This notebook follows a 64-residue minibinder against a nitroreductase family protein from Epulopiscium sp. 'N.t. morphotype B'; the sequence used may be a single domain of it. The chemical problem is a mixed surface. Leucines, valines and isoleucines offer greasy patches, but arginine, lysine, histidine and asparagine sit among them, along with backbone groups that can hydrogen-bond. A binder has to cover the first without leaving the second unsatisfied. Structures and binding effects alike come from a structure prediction model's judgement of the interface; nothing here is measured.

Target sequence: MEAIAAITERRSVRRFANNEVSRDLIREIVDVARFYPSWKNSQSARFYIVDDKDKKAKIATEATLGLGHNEKIISGCPALLVLTIKKGLSGTGANGEYVTSKNESWEVFDSGIAAQTFCLAAVDKGIGTVILGVFKEEVVAQICDIPDDEQVSALIALGYPEDDAKKSGVRKDVNEILFFI

Starting binder, the first parent sequence: MTGEKIEEQVKLVKELMAKGKSAEEIVAVLKAKFGNPKYFQFYKDLVKELMSEGKEDPVYYFQI

Predicted complex (target, then binder):
């Protein structure tokens, strides 16, 4: 798939077919996604795939704050990506001190690049995704045994889309968001 | 805003929905109890999403 096509065709998919997503296909997606750029090539993002039904259901009920749409998305997806970032790498200098105007928040910036790179690689393989940002971070980390030196940045539900209706969200005109100085 | 506050707010919205309160009434209760004007639009979005659960035309504010 051409890069422009992946970027313009990617949609937030919230309803998934019952088909499992093979671990081999997920491995192919991550084999592409690992090429995301990171601060000093620190490669600090980690990709934890939850395809175990009991763990996925536990996340859906315990970590979603009673938000029924997010609970349904997580329980309904064949696989859930728990995207993490290793702490103390992104945005740091030689002595581990934060050196950007964003301080430790550069970690979230790098994880956003990793998240979108994964989603683009997934759409090339016919896999739909949606990114979830509101969840009980500590509960997810506990259920998934995430190492203490990592922070859960996002949850990404993935699977084959259930329906064919692909509506693009409204996009601002280029002139509203592009400025020449 | 912490996850504990969001969970408390969701519980309260669902309780008031069960009592038949309107969206406007529920938003007013959230404003009164949690108070910070910084979050008034968040309360409106939260109520709208929760009231759309199980509906034909759901509203999604908490995914990207």
């Amino acid at each position: 798939m051409e890069a422009i096509a992946a970027i313009t065709e990617r949609r937030s998919v919230r309803r998934f077919a019952n088909n499992e997503v093979s671990r081999d296909l997920i491995r192919e997606i991550v084999d592409v996604a690992r090429f995301y750029p990171s601060w000093k090539n620190s490669q600090s993002a980690r990709f934890y795939i939850v395809d175990d039904k009991d763990k996925k259901a536990k996340i859906a009920t315990e970590a979603t704050l009673g938000l029924g749409h997010n609970e349904k998305i997580i329980s309904g997806c064949p696989a859930l990506l728990v995207l993490t970032i290793k702490k103390g790498l992104s945005g740091t200098g030689a002595n581990g001190e934060y050196v950007t105007s964003k301080n430790e928040s550069w970690e979230v910036f790098d994880s956003g690049i990793a998240a979108q790179t994964f989603c683009l690689a997934a759409v090339d393989k016919g896999i739909g995704t949606v990114i979830l940002g509101v969840f009980k971070e500590e509960v997810v980390a506990q259920i998934c045994d995430i190492p203490d030196d990592e922070q859960v940045s996002a949850l990404i539900a993935l699977g084959y889309p259930e329906d064919d209706a692909k509506k693009s969200g409204v996009r601002k005109d280029v002139n509203e968001i592009l400025f020449f100085i | 805003m912490t996850g504990e506050k969001i969970e408390e707010q969701v519980k309260l919205v669902k309780e008031l929905m069960a009592k038949g309160k309107s969206a406007e009434e529920i938003v007013a209760v959230l404003k009164a109890k949690f108070g910070n004007p910084k979050y008034f639009q968040f309360y409106k979005d939260l109520v709208k999403e929760l009231m759309s659960e199980g509906k034909e035309d759901p509203v999604y504010y908490f995914q990207i």

In the starting model, the binder's helix 1 lies along target residues Leu65 and Gly66, with Glu7 in a salt bridge to Lys136. The end of helix 3 and the loop after it meet Gly68 and His69. The C-terminal stretch, Tyr60 to Ile64, runs past Arg14, Leu67, Asn70, Ile131 and Val134.

The first step puts phenylalanine in place of Gly3, near the start of the binder's helix 1. In this binder, the swap is predicted to leave binding about where it was. Gly3 has no side chain and only grazes the target's Leu65; Phe3 packs against it. The extra greasy contact probably adds little at this outer edge. The parent sequence stays as it is.

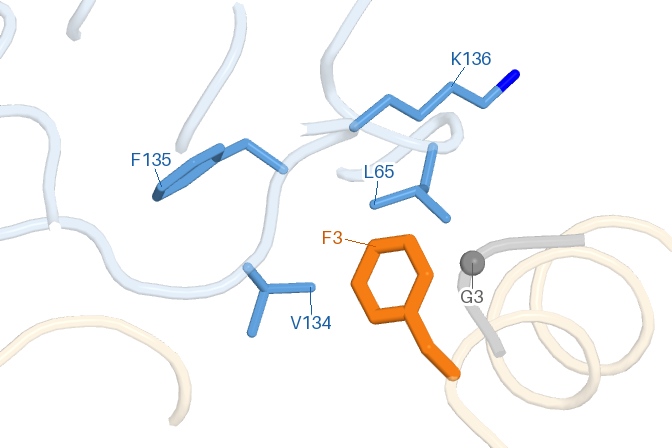
Phenylalanine in place of Gly3 on the binder, old side chain gray and new one orange, with target residues Leu65, Val134, Phe135 and Lys136 in blue. Here and below, any dashes link polar atoms that lie close in one sampled model; the text goes by what most predictions agree on, which may be fewer bonds.

Next comes leucine in place of Val10, further along helix 1. The variant is thought to leave this binder less able to bind the target. Val10 packs on the target's Gly66; Leu10 reaches Leu65 instead. Elsewhere, Phe62 loses its packing on Leu67 and Val134, and Gln63 its hydrogen bond to Arg14. The longer side chain may crowd a close-fitting spot beside a glycine. The swap is dropped.

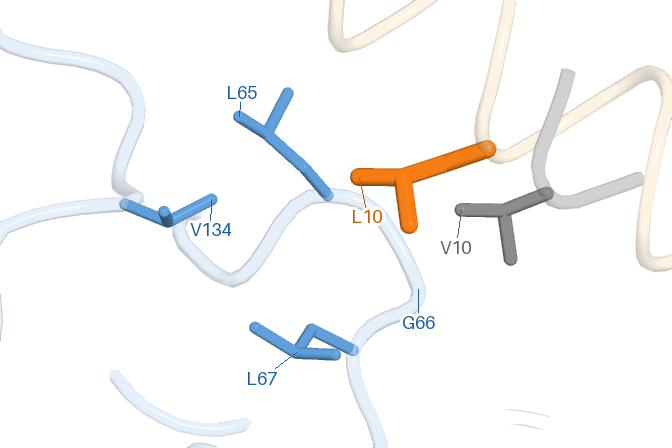
Leucine in place of Val10 on the binder, with target residues Leu65, Gly66, Leu67 and Val134.

Phenylalanine in place of Ile64, at the C-terminal end, is built from the parent sequence. Toward the target, it is the stronger binder by prediction. Ile64 pairs backbone to backbone with the target's Ile131, packs on it, and also makes a backbone hydrogen bond to Ser12. Phe64 keeps both Ile131 contacts but loses the Ser12 bond. A broad aromatic face on a greasy residue may more than repay that loss. The variant becomes the parent sequence.

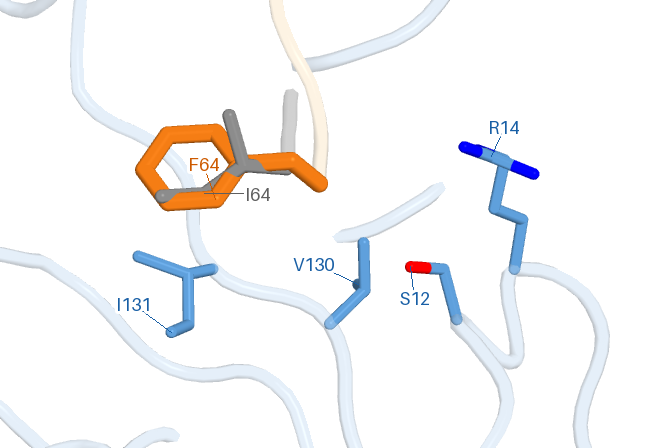
Phenylalanine in place of Ile64 on the binder, with target residues Ser12, Arg14, Val130 and Ile131.

Two swaps now go in together: threonine in place of Ser22, in a loop, and isoleucine in place of Phe64. The pair's predicted grip on the target is looser than before. Residue 22 has no steady target contact in either form. Ile64 regains the Ser12 hydrogen bond and still packs on Ile131, yet the design slips, which fits the preceding step. The pair alone cannot say whether Thr22 contributes. Phe64 stays.

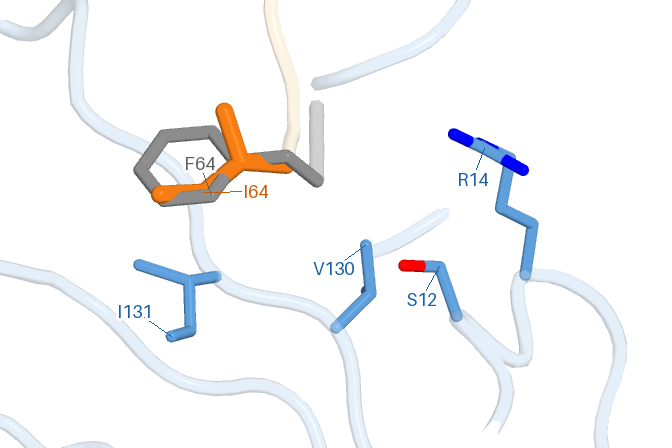
Isoleucine in place of Phe64 on the binder, with target residues Ser12, Arg14, Val130 and Ile131.

Alanine in place of Glu53 is paired with isoleucine in place of Val59, both in the loop after helix 3. Toward the target, the pair is predicted to be strongly unfavorable. In the parent sequence, Glu53's side chain hydrogen-bonds to the backbone of Gly68 and packs on Gly68 and His69, while Val59's backbone bonds to His69. The variant's placement is too uncertain to read its contacts. Losing glutamate's polar reach is a plausible cause, but the two swaps are not separated. Neither is kept.

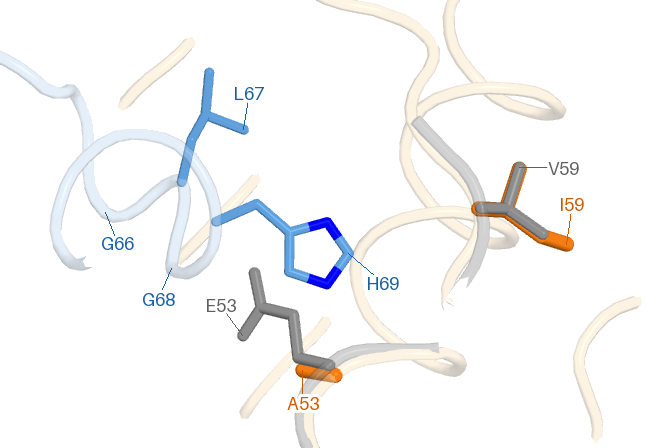
Alanine in place of Glu53 and isoleucine in place of Val59 on the binder, with target residues Gly66, Leu67, Gly68 and His69.

Binding is evaluated for isoleucine in place of Val59 together with isoleucine in place of Gln63, and the pair is predicted to hurt it. Ile59 keeps its backbone bond to His69. Gln63 makes a backbone hydrogen bond to Arg14, a side-chain one to Asn70, and packs on Asn70, Ile73 and Leu132. Ile63 keeps only the Leu132 packing and adds some on Arg14. A purely greasy side chain cannot answer Asn70's polarity, which may matter here, though the blame remains shared. The parent sequence stands.

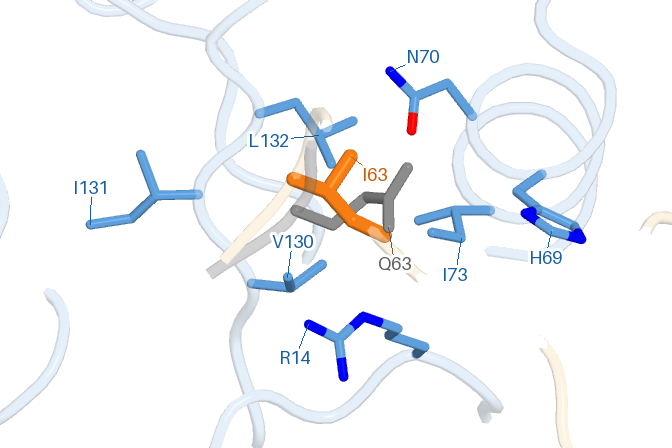
Isoleucine in place of Gln63 on the binder, with target residues Arg14, His69, Asn70, Ile73, Val130, Ile131 and Leu132.

In this binder, alanine in place of Phe64 is predicted to reduce binding. Ala64 holds the backbone pairing with Ile131, still touches that residue, and recovers the backbone bond to Ser12. What it lacks is size: a single methyl group covers far less of Ile131 than an aromatic ring does. That is the likeliest reason, since the backbone bonds are all in place. Phe64 is retained.

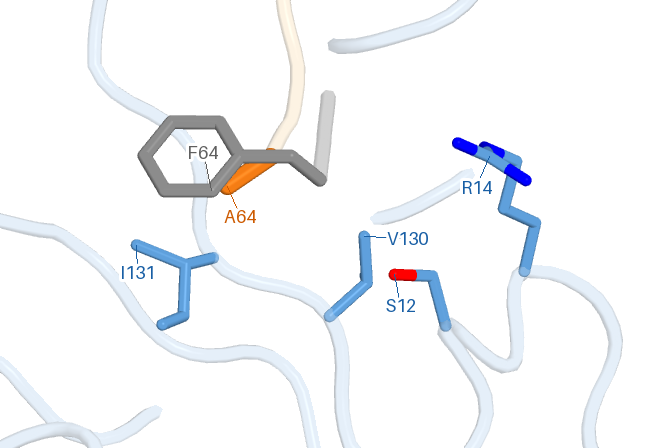
Alanine in place of Phe64 on the binder, with target residues Ser12, Arg14, Val130 and Ile131.

Alanine in place of Pro58, in the loop leading to the C-terminal stretch, is thought to leave this binder less able to bind the target. The contacts do not explain this prediction: Pro58 only brushes His69, and Ala58 does the same. Proline stiffens a chain, so its value may lie in holding the loop's shape. Pro58 remains.

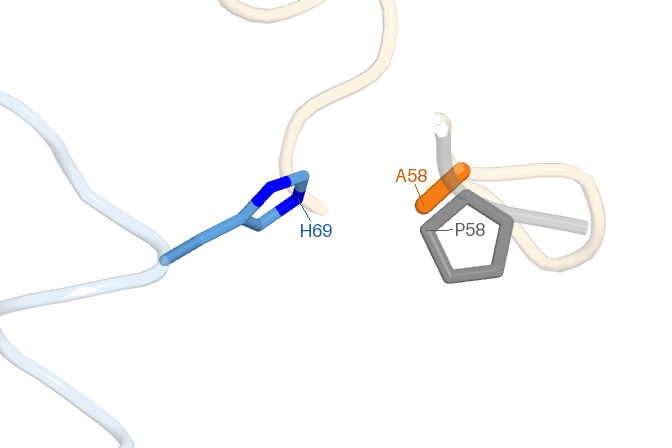
Alanine in place of Pro58 on the binder, with target residue His69.

Aspartate in place of Glu53 and phenylalanine in place of Gln63 are built together from the parent sequence. Toward the target, the pair is by far the weaker binder, according to the model. No reliable placement emerges, so the new contacts cannot be described. Aspartate keeps the charge but is shorter, and phenylalanine gives up glutamine's hydrogen bonding near Asn70. Either could do harm, and this step cannot tell them apart. Both are set aside.

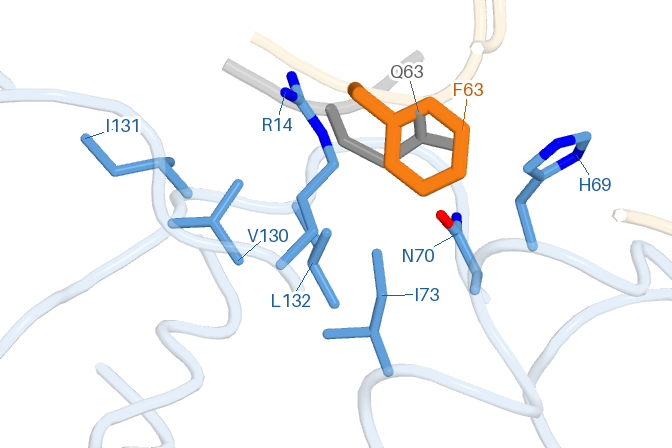
Phenylalanine in place of Gln63 on the binder, with target residues Arg14, His69, Asn70, Ile73, Val130, Ile131 and Leu132.

Tryptophan in place of Tyr60 comes with glycine in place of Phe64. The pair's predicted grip on the target is much looser than before. Tyr60 packs on Arg14 and His69, and Phe64 on Ile131; with both changed, the model finds no pose worth trusting. Glycine has no side chain to cover Ile131, which agrees with the loss seen for alanine there. What tryptophan does at position 60 stays unknown. The parent sequence is unchanged.

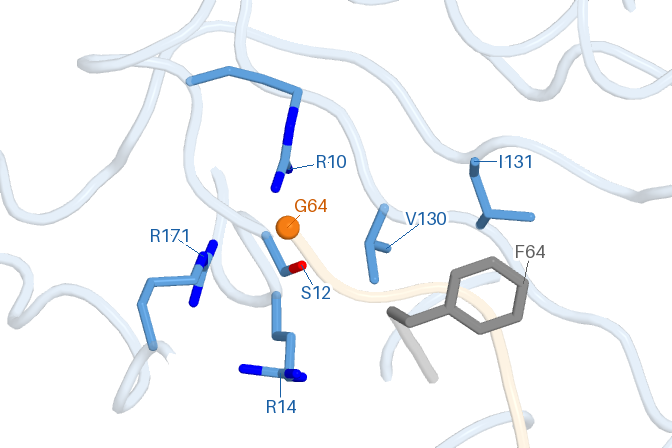
Glycine in place of Phe64 on the binder, the variant laid onto the earlier design's pose, with target residues Arg10, Ser12, Arg14, Val130, Ile131 and Arg171.

Glycine in place of Pro58, joined to alanine in place of Phe64, is predicted to be unfavorable toward the target. Gly58 brushes His69 much as proline does. Ala64 again gains the Ser12 backbone bond while keeping its Ile131 contacts. The small side chain at 64 is already expected to cost binding by itself, so any share due to the more flexible glycine cannot be measured out. Neither swap is carried forward.

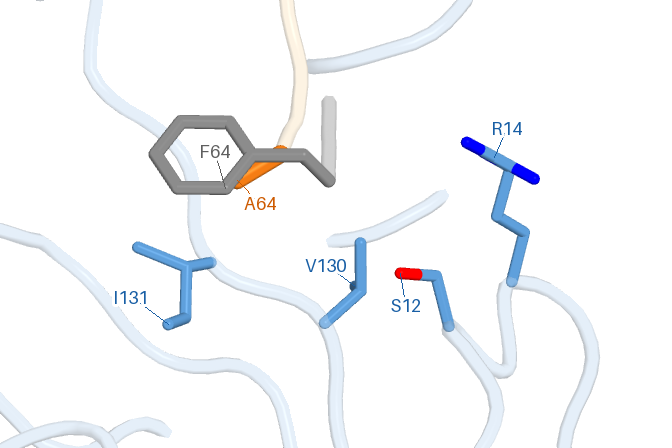
Alanine in place of Phe64 on the binder, with target residues Ser12, Arg14, Val130 and Ile131.

Binding is evaluated for threonine in place of Gln63, which is predicted to help. The parent's glutamine bonds to Asn70 and spreads over Asn70, Ile73 and Leu132. Thr63 gives up Asn70 and Ile73, keeps the backbone bond to Arg14, adds a side-chain bond to the same arginine, and still packs on Leu132. Phe62 also gains packing on Leu67. A compact side chain that is part polar, part greasy seems to suit this spot between an arginine and a leucine. Thr63 joins the parent sequence.

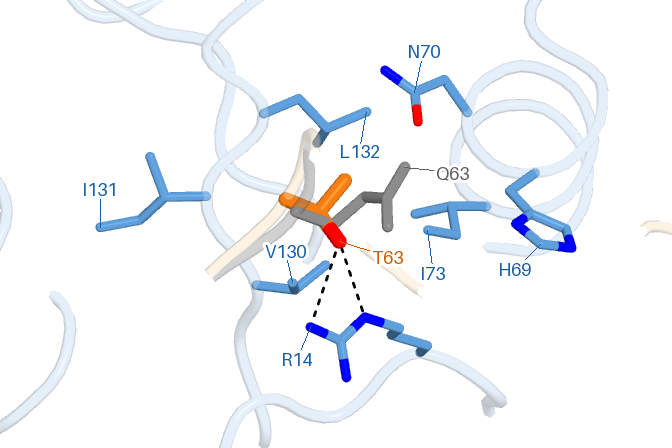
Threonine in place of Gln63 on the binder, with target residues Arg14, His69, Asn70, Ile73, Val130, Ile131 and Leu132.

In this binder, tyrosine in place of Glu53 is predicted to reduce binding. Tyr53 still packs on Gly68 and His69 and even reaches Lys72, but glutamate's side-chain bond to the backbone of Gly68 is gone. Glu49 also loses its packing on His69. More surface apparently does not replace that polar contact. Glu53 stays.

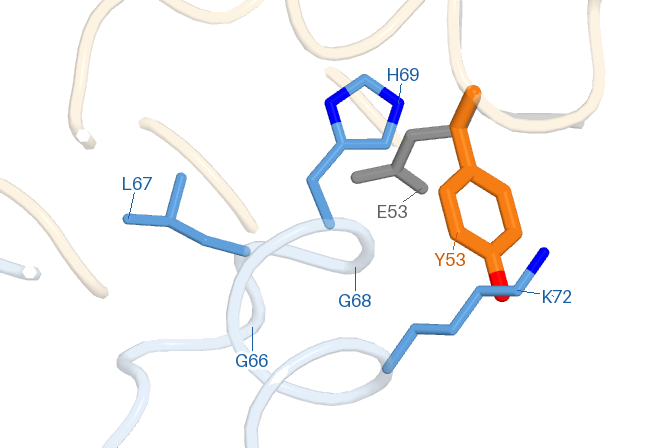
Tyrosine in place of Glu53 on the binder, with target residues Gly66, Leu67, Gly68, His69 and Lys72.

Methionine in place of Glu53 is thought to leave this binder less able to bind the target. Met53 is similar in length to glutamate and packs on the same Gly68 and His69, but it carries no charge and makes no bond to Gly68's backbone. Nearby, Ser52 picks up a hydrogen bond to His69 while Glu49 loses one. The missing polar contact at 53 is again the simplest explanation. The parent sequence holds.

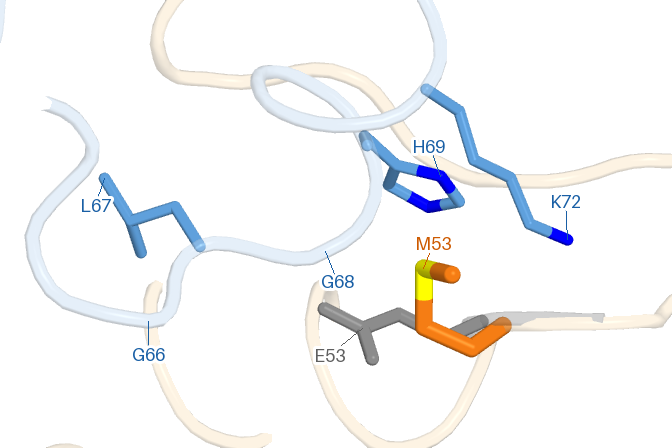
Methionine in place of Glu53 on the binder, with target residues Gly66, Leu67, Gly68, His69 and Lys72.

Leucine in place of Pro58 is built from the parent sequence. Toward the target, it is predicted to be much the weaker binder. The model gives no dependable pose, so there are no contacts to compare. Leucine lacks proline's stiffness and is bulkier than alanine; either may disturb the loop. Pro58 is kept.

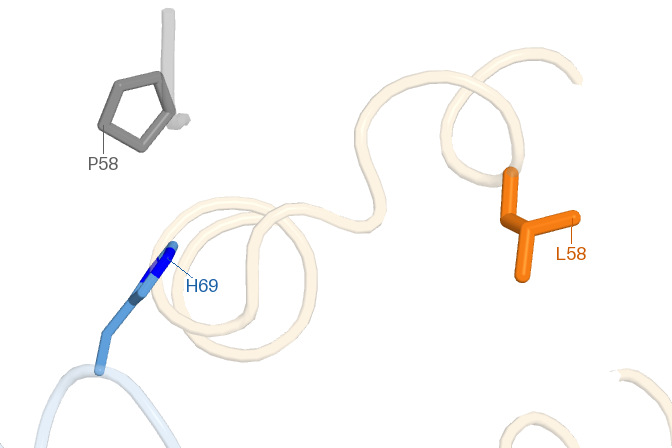
Leucine in place of Pro58 on the binder, the variant laid onto the earlier design's pose, with target residue His69.

With leucine in place of Phe62, the predicted grip on the target is much looser than before. Phe62 packs on both Leu67 and Val134; Leu62 reaches only Leu67. Ile6 gains packing on Leu65, but Thr63 loses its backbone bond to Arg14. The smaller, non-aromatic side chain probably cannot span the two greasy residues. Phe62 stays.

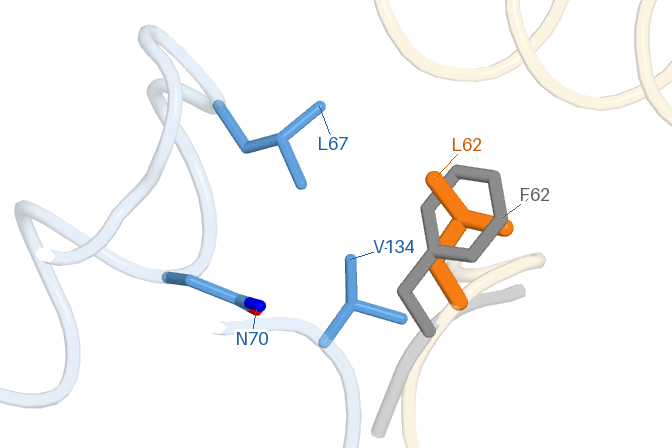
Leucine in place of Phe62 on the binder, with target residues Leu67, Asn70 and Val134.

Tyrosine in place of Glu53 returns, now with aspartate in place of Pro58. Toward the target, the pair is predicted to be strongly unfavorable. On paper Asp58 gains much: a salt bridge with Arg15, plus a hydrogen bond to His69 and packing on it. But Tyr53 again lacks the bond to Gly68's backbone, and Thr63 loses its own to Arg14. The new charge pairing evidently does not make up for the rest. Both swaps are dropped.

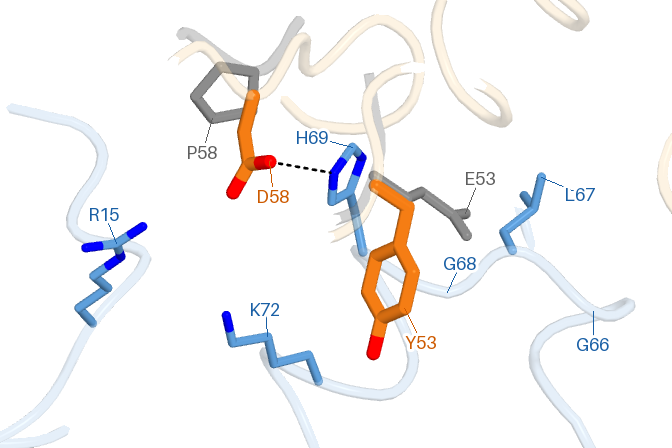
Tyrosine in place of Glu53 and aspartate in place of Pro58 on the binder, with target residues Arg15, Gly66, Leu67, Gly68, His69 and Lys72.

Threonine in place of Gly3 is combined with aspartate in place of Glu49, on helix 3. Binding is evaluated for the pair, which is predicted to help. Thr3 packs on Leu65, where glycine only grazes it, and Ile6 now packs there too. Glu49's side-chain bond to His69 and its packing give way to a backbone bond from Asp49, while Ser52 adds a hydrogen bond to His69. The shorter acid may let helix 3 sit better, but the credit cannot be divided. Both swaps enter the parent sequence.

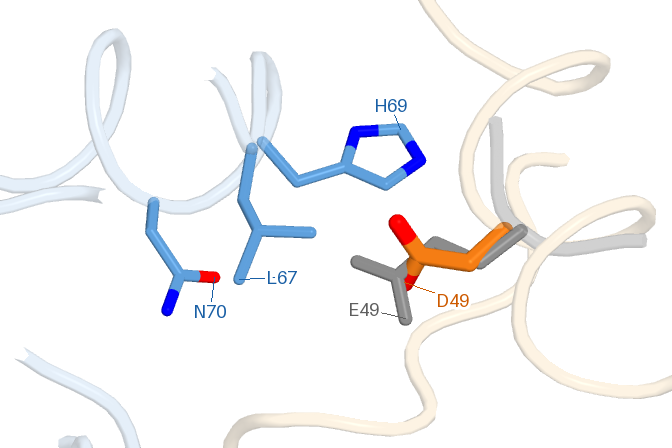
Aspartate in place of Glu49 on the binder, with target residues Leu67, His69 and Asn70.

This last parent sequence is the best design overall, and its predicted gain over the starting binder is large. It carries Thr3, Asp49, Thr63 and Phe64.

Final binder: MTTEKIEEQVKLVKELMAKGKSAEEIVAVLKAKFGNPKYFQFYKDLVKDLMSEGKEDPVYYFTF

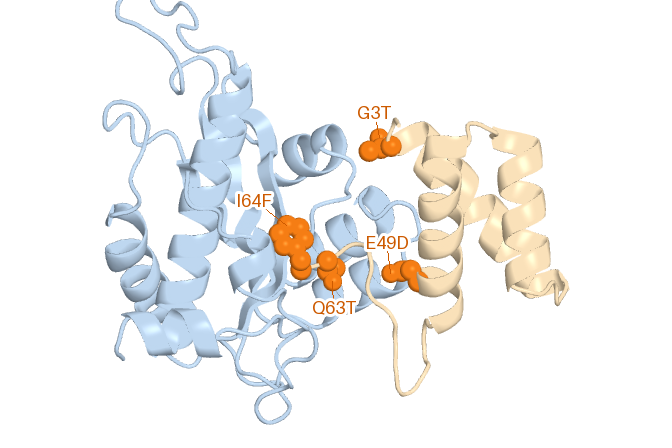
The whole final complex, target in pale blue and binder in pale orange, with the side chains that differ from the start as orange spheres.

What does this target want from a binder? The predictions favor aromatic side chains at two C-terminal positions: Phe62 across Leu67 and Val134, and Phe64 on Ile131. Leucine at 62 is costly, and isoleucine, alanine or glycine at 64 all go with weaker predicted binding, though only alanine is also tested there alone against phenylalanine. Between them, position 63 favors a small side chain that can both hydrogen-bond to Arg14 and touch Leu132. Threonine does this; isoleucine and phenylalanine fare worse, but only in company with other swaps.

At position 53, the predictions favor glutamate, whose side chain bonds to Gly68's backbone. Tyrosine and methionine cover the same ground without that bond and lose; alanine and aspartate appear only in pairs. Proline is best left at 58, where alanine and leucine each do harm, and even a new salt bridge from aspartate does not rescue its pair. On helix 1, valine suits position 10 better than leucine does. Position 3 tolerates phenylalanine without benefit, and threonine there helps only alongside Asp49. Glu7, facing Lys136, and Lys14, bonding to Gly66's backbone, are never varied, so their worth is an inference from contacts alone. The thing to avoid is trading a well-placed polar contact, or an aromatic ring on a greasy patch, for surface or charge that merely looks generous.